How does a nanobody grip a helical surface where greasy and charged side chains lie side by side? The target, a bacterial four helix bundle protein, offers tryptophan, leucine and valine among lysines and an aspartate, so a binder has to cover nonpolar patches while accommodating the charges beside them.

Target sequence: MNLMANYKNLIAWQKAHKLALLIYKLTESFPRHEQFALTTQLRRAVLSIPTNIVEGYNRKSKKEFVHFIDIALGSVAEVEYLLEFSVDLGYINEADIKESKMLIVEVGKLLWSIQKSQLQP

Starting nanobody: QVQLVESGGGLVQAGGSLRLSCAASGRTSGIYLMGWFRQAPGKEREFVAVVGRILGRTDYAHSVKGRFTISRDNAKNTVYLQMNSLKPEDTAVYYCAVLADGEDGDVEVYWGQGTQVTVSS

Backbone model:
Amino acid sequence: MNLMANYKNLIAWQKAHKLALLIYKLTESFPRHEQFALTTQLRRAVLSIPTNIVEGYNRKSKKEFVHFIDIALGSVAEVEYLLEFSVDLGYINEADIKESKMLIVEVGKLLWSIQKSQLQP
Amino acid sequence: QVQLVESGGGLVQAGGSLRLSCAASGRTSGIYLMGWFRQAPGKEREFVAVVGRILGRTDYAHSVKGRFTISRDNAKNTVYLQMNSLKPEDTAVYYCAVLADGEDGDVEVYWGQGTQVTVSS
Repeated sequence: MNLMANYKNLIAWQKAHKLALLIYKLTESFPRHEQFALTTQLRRAVLSIPTNIVEGYNRKSKKEFVHFIDIALGSVAEVEYLLEFSVDLGYINEADIKESKMLIVEVGKLLWSIQKSQLQP
Repeated sequence: QVQLVESGGGLVQAGGSLRLSCAASGRTSGIYLMGWFRQAPGKEREFVAVVGRILGRTDYAHSVKGRFTISRDNAKNTVYLQMNSLKPEDTAVYYCAVLADGEDGDVEVYWGQGTQVTVSS
């Protein structure tokens, strides 16, 4: 129990969790015909970010940790694209995604910083 | 294990440009980061630039920011360093480095042999 809670102290997880909550709320307004298409795809992508942080945090090997962080970074990229695509489709506007885009940038920077820390002489 | 081969070093006048390349071969499916370090005579090896696998995220040493550009071609497992506005203080041996899966299942840093860059005033 306490070991599982330790990941909640990670700033990267906190911001990824918040982003996931915002995207779930934002996509409630998407058209019904997207329920099993864009809505599902965006929600899956954004939830993958905090999920992989948790998975990497709980791993004992550095390889597994780096691997899960790399997956999370890929999901950050996917969420960013799908949000832009949602704006292009007219489902939401730039003002609606302002906070989400800030969180995407912050999460990406934090995950990148974790990954960079592994490259050293 | 990963083998690294650098090329593109040489002698150049101050203000000139050079492009370094580093091709990775062998076990290349687990390369997370590719980067460049340099070592001037009598000095410690120092970080120059790094590029990630996802979204081309980069970071640079303060001393080269705005003058050097790192990029990678994931299909060729090759990293490049475009060096513009070269200064005599850029004179060093430049080493390619990668963060990759190691032989024991952990993450390792692999180094190239180095390529000499000499900037004459």

Residues are numbered sequentially along each chain, not by an antibody scheme. All structures and binding effects here are computed, not measured. Each mutant is built on the baseline, the best design so far, and compared with it.

## Trimming position 51

What does V51A do in CDR2? The mutant is predicted to bind better and becomes the baseline. Valine and alanine both only graze the target's Trp112, so the contacts don't explain the gain.

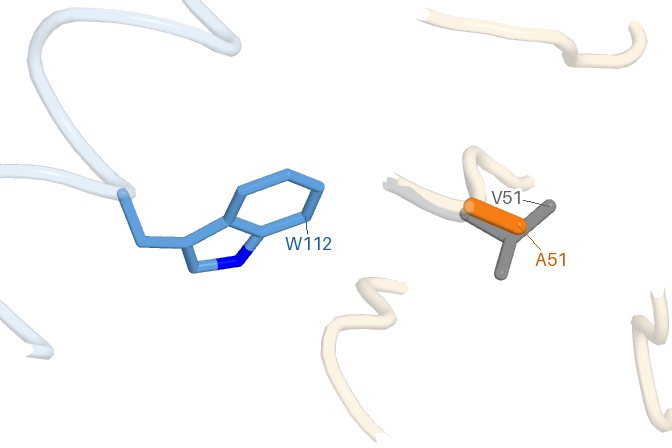
V51A beside Trp112, with the old side chain in gray, the new one in orange and target residues in blue. Dashes in these pictures mark polar contacts in a single prediction; the text counts only contacts that most of the models share.

## An aromatic ring at 99

How does L99F fare in CDR3? It is predicted to bind far worse. Leucine rests against the target's Gln118, whereas with phenylalanine the complex cannot be modelled reliably. The rigid ring may be too bulky for this spot.

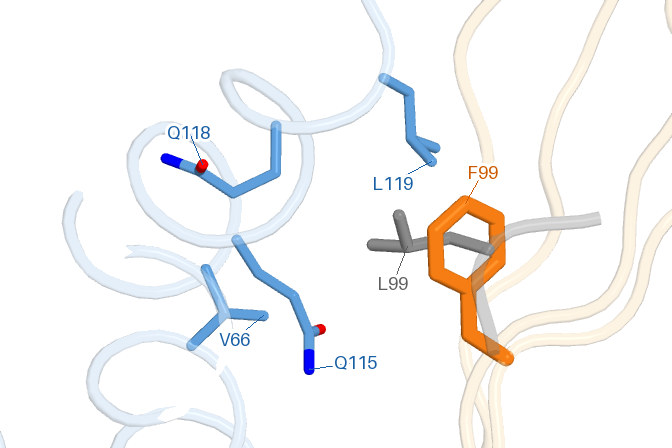
L99F with the target's Val66, Gln115, Gln118 and Leu119.

## Larger residues at 35 and 58

What about G35N in CDR1 together with T58Y in CDR2? The pair is predicted to impair binding. Asn35 reaches the target's Leu119, which glycine hardly met, while Tyr58, like threonine, only brushes the target's Trp112. Elsewhere, the binder's Leu33 loses the target's Lys116, and its Trp111 loses Pro121. Neither mutation can be blamed individually.

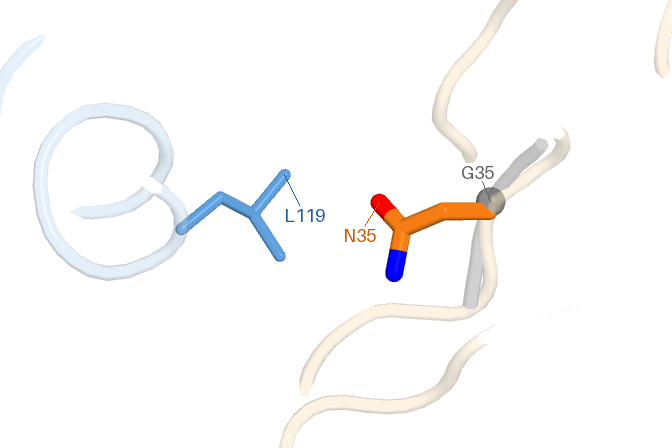
G35N next to the target's Leu119.

## Arginine at 32

Does Y32R in CDR1 suit the nearby target aspartate? This mutant is predicted to bind much worse. Tyrosine lies against the target's Val66, His67 and Asp70; arginine keeps the first two and forms a salt bridge with Asp70. That charge pair apparently cannot replace a broad aromatic face, perhaps because the binder's Arg53 already pairs with Asp70.

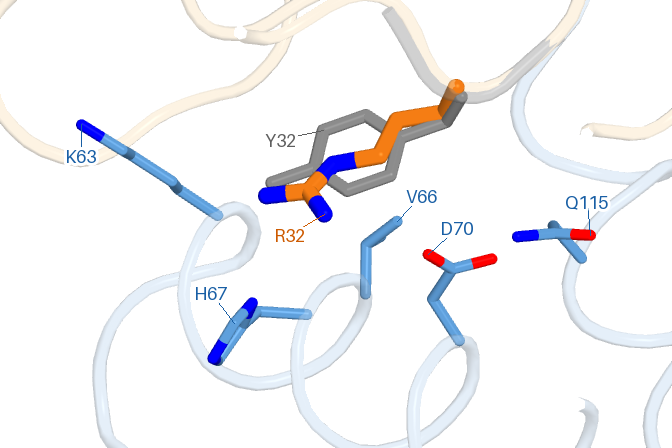
Y32R with the target's Lys63, Val66, His67, Asp70 and Gln115.

## Removing the charge at 101

How does CDR3 take D101I? The prediction is worse binding. Aspartate sits against the target's Lys63, but isoleucine finds no lasting partner. A greasy side chain probably suits this positively charged edge less well than an acidic one.

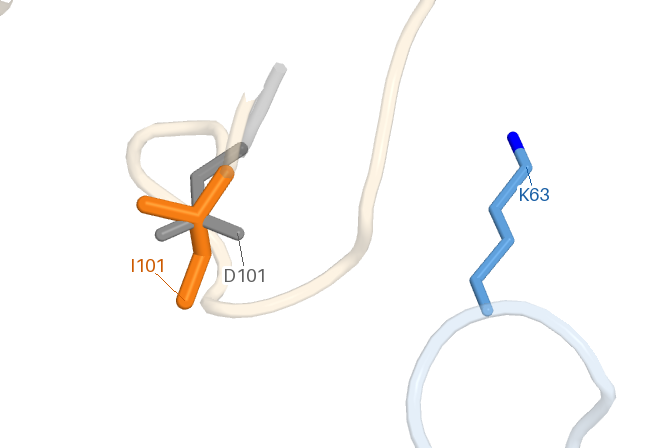
D101I near the target's Lys63.

## Tryptophan at 57

What happens with R57W in CDR2? It is predicted to impair binding. Arginine lies along the target's Gly108 and Trp112, and tryptophan keeps both while adding Lys109. Wider contact is no help here, possibly because arginine's flexible, charged side chain fits better against the target's indole ring.

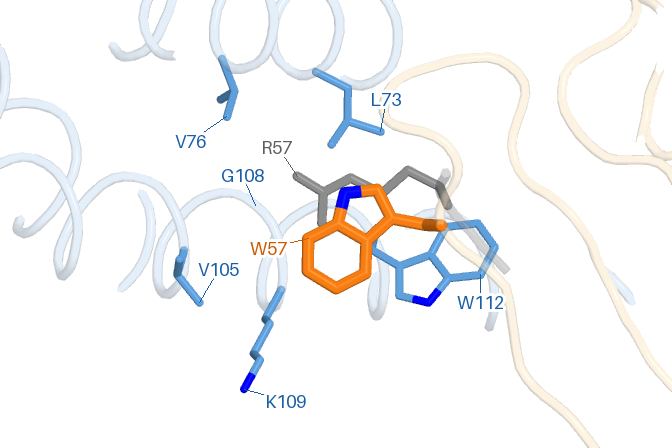
R57W with the target's Leu73, Val76, Val105, Gly108, Lys109 and Trp112.

## An amide at 59

Can CDR2 accommodate D59Q? The mutant is predicted to bind far worse. Aspartate forms a salt bridge with the target's Lys116, and with the longer, neutral glutamine no dependable binding arrangement emerges. The charge pair likely anchors this side of the interface.

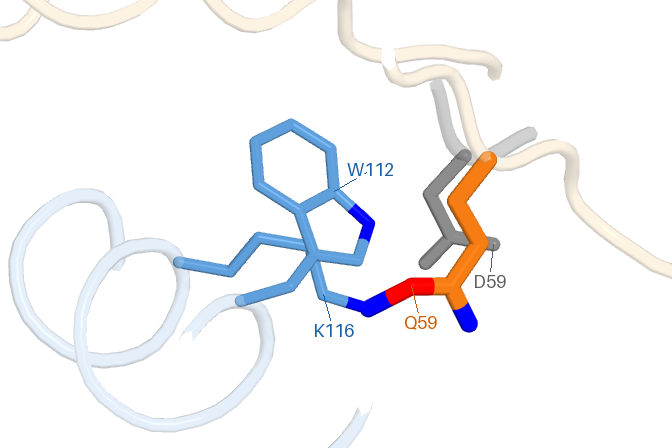
D59Q with the target's Trp112 and Lys116.

## Lysine at 32

How does Y32K compare with the baseline? It is predicted to bind worse. Of tyrosine's three target partners, lysine keeps Val66 and gives up His67 and Asp70. As with arginine, a flexible cation seems a poor substitute for the ring, though the contacts don't explain why arginine costs more.

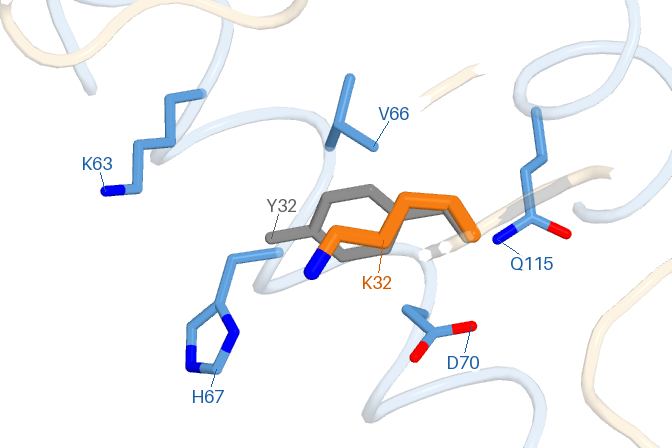
Y32K with the target's Lys63, Val66, His67, Asp70 and Gln115.

## Changing 58 and 107

What comes of pairing T58F in CDR2 with V107R in CDR3? Together they are predicted to impair binding. Position 58 still just skims the target's Trp112. Val107 nestles against the target's Lys62, Lys63 and Val66, while arginine retains only Val66. Repulsion from the lysines is plausible, but the two mutations are not tested separately.

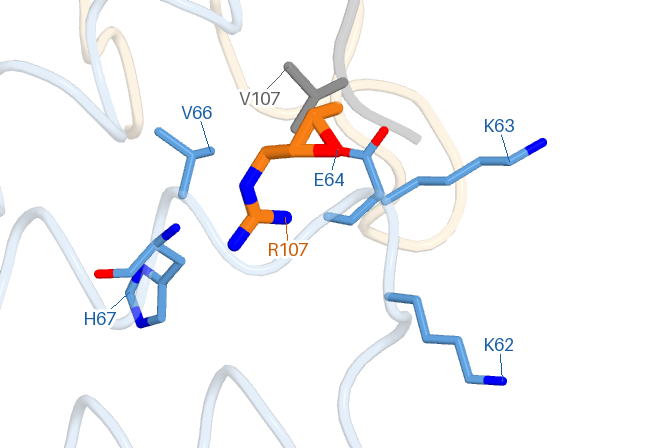
V107R with the target's Lys62, Lys63, Glu64, Val66 and His67.

## Smaller residues in CDR1

What if Y32I and L33A come together? Predicted binding is far worse, and the model no longer settles on a trustworthy complex. In the baseline, Tyr32 covers the target's Val66, His67 and Asp70, and Leu33 meets Trp112, Gln115, Lys116 and Leu119. Shrinking both probably hollows out the middle of the interface, although each one's share is unknown.

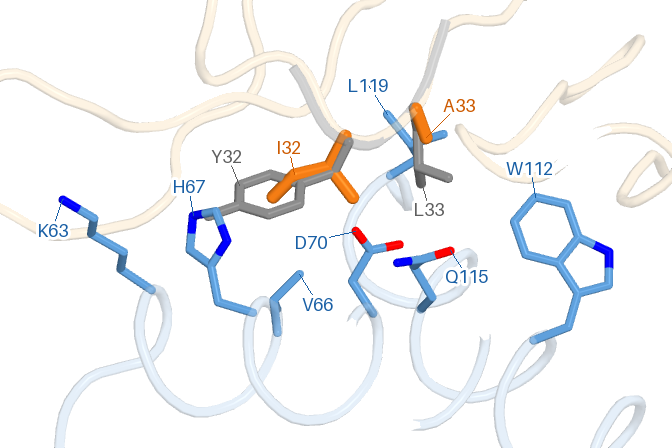
Y32I and L33A with the target's Lys63, Val66, His67, Asp70, Trp112, Gln115 and Leu119.

## Aspartate at 105

What does G105D bring to CDR3? It is predicted to improve binding, and it joins V51A in the baseline. Glycine scarcely reaches the target's Lys63. Aspartate touches the target's Ser61, and its backbone hydrogen bonds to the backbone of Lys63, although the binder's Val107 loses contact with that lysine. The new bond may steady the loop, and negative charge should suit the nearby lysines.

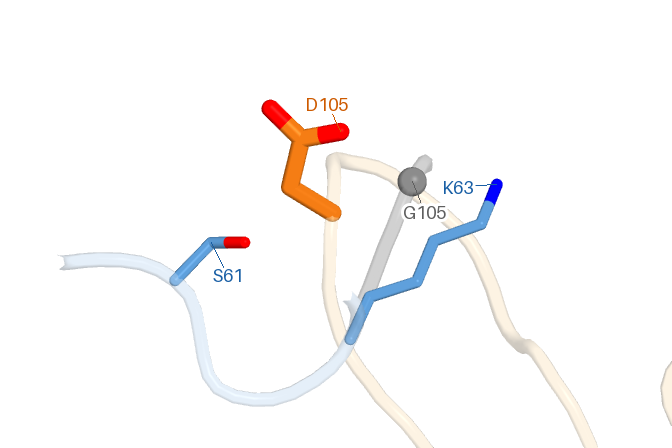
G105D with the target's Ser61 and Lys63.

## Two nonpolar substitutions in CDR2

How do L55M and R57F work together? This mutant is predicted to bind worse. Met55 reaches the target's Val76 and Ala77, where the baseline's leucine has no persistent contact. Phe57 adds the target's Lys109 to Gly108 and Trp112. The result echoes R57W, so losing arginine may be the cost, but methionine's effect is not isolated.

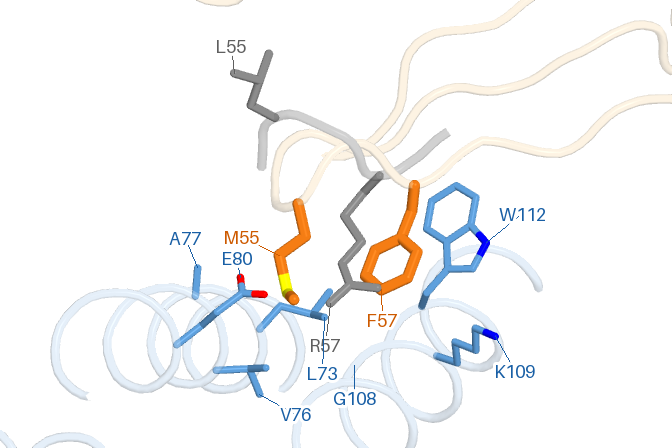
R57F and L55M with the target's Leu73, Val76, Ala77, Glu80, Gly108, Lys109 and Trp112.

## Moving the branch at 99

Does the modest swap L99I matter? It is predicted to impair binding. Isoleucine keeps the target's Gln118 and adds Leu119, and a few contacts appear elsewhere. However, the binder's Asp105 loses its backbone bond to Lys63, and its Val109 slips off Leu119. Branching nearer the backbone may shift CDR3.

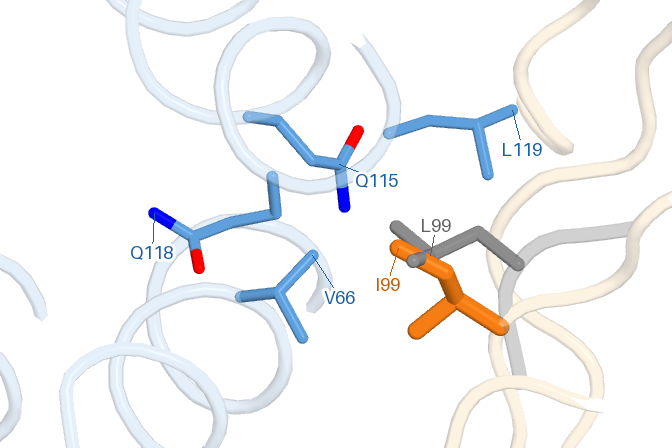
L99I with the target's Val66, Gln115, Gln118 and Leu119.

## Proline and glutamine in CDR3

What about L99P with V109Q? The combination is predicted to bind better, and both mutations enter the baseline. Pro99 touches the target's Leu119 as well as Gln118. Gln109 keeps valine's contact with Leu119 and adds a hydrogen bond to the target's Gln120 backbone. The binder's Tyr32 also gains Gln115 and Gln118, while its Val50 and Asp101 lose contacts.

Isoleucine at 99 also reached Leu119, so that contact alone is an unlikely explanation. Proline's compact ring or glutamine's hydrogen bond could be responsible, and this mutant cannot distinguish them.

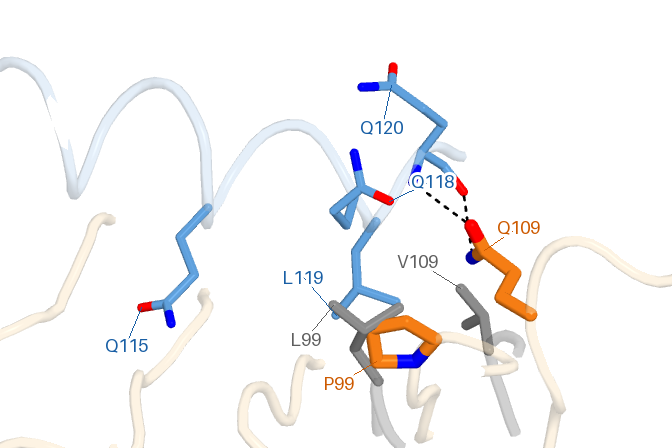
V109Q and L99P with the target's Gln115, Gln118, Leu119 and Gln120.

## Two tryptophans in CDR2

How does V50W fare alongside R57W? The pair is predicted to bind far worse. Trp50 adds the target's Lys116 to valine's Trp112 contact, and Trp57 adds Leu73 and Lys109 to arginine's partners. Meanwhile the binder's Tyr32 loses His67 and Gln118, and its Phe37 loses Leu119. The two large rings may nudge the nanobody out of position.

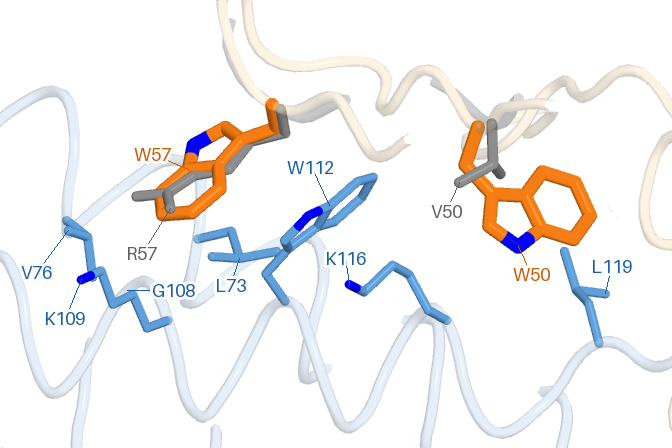
R57W and V50W with the target's Leu73, Val76, Gly108, Lys109, Trp112, Lys116 and Leu119.

## What this target wants

The best design carries V51A, L99P, G105D and V109Q. It has a confidently modelled interface and is predicted to bind far better than the starting nanobody.

Final sequence: QVQLVESGGGLVQAGGSLRLSCAASGRTSGIYLMGWFRQAPGKEREFVAVAGRILGRTDYAHSVKGRFTISRDNAKNTVYLQMNSLKPEDTAVYYCAVPADGEDDDVEQYWGQGTQVTVSS

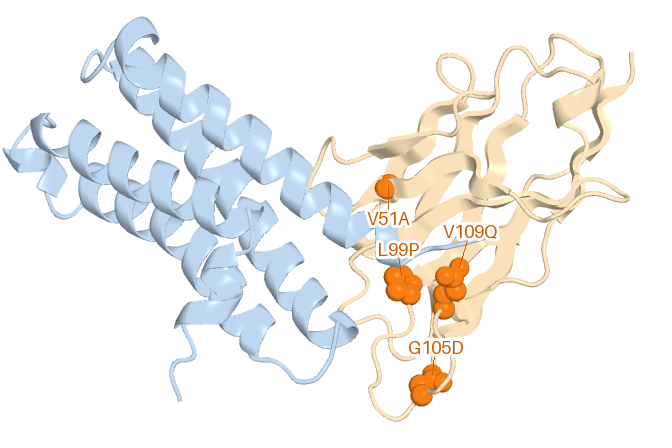
The final complex, with the target in pale blue, the binder in pale orange and the mutated side chains as orange spheres.

The predictions favor a binder with tyrosine at 32, spanning the target from Val66 to Gln118, and leucine at 33, between Trp112 and Leu119. They favor Asp59 paired with the target's Lys116 and Arg57 against its Trp112. The binder's Arg53 bridges to Asp70, and its Phe37 and Trp111 cover the target's tail, though these three were never varied.

In CDR3, the predictions favor aspartates at 101 and 105 near the target's lysines, and compact Pro99 combined with hydrogen-bonding Gln109. Small alanine is preferred at 51, for unclear reasons. They disfavor cations at 32, a neutral amide at 59, phenylalanine or isoleucine at 99, and aromatic rings at 57, even where a replacement touches more of the target.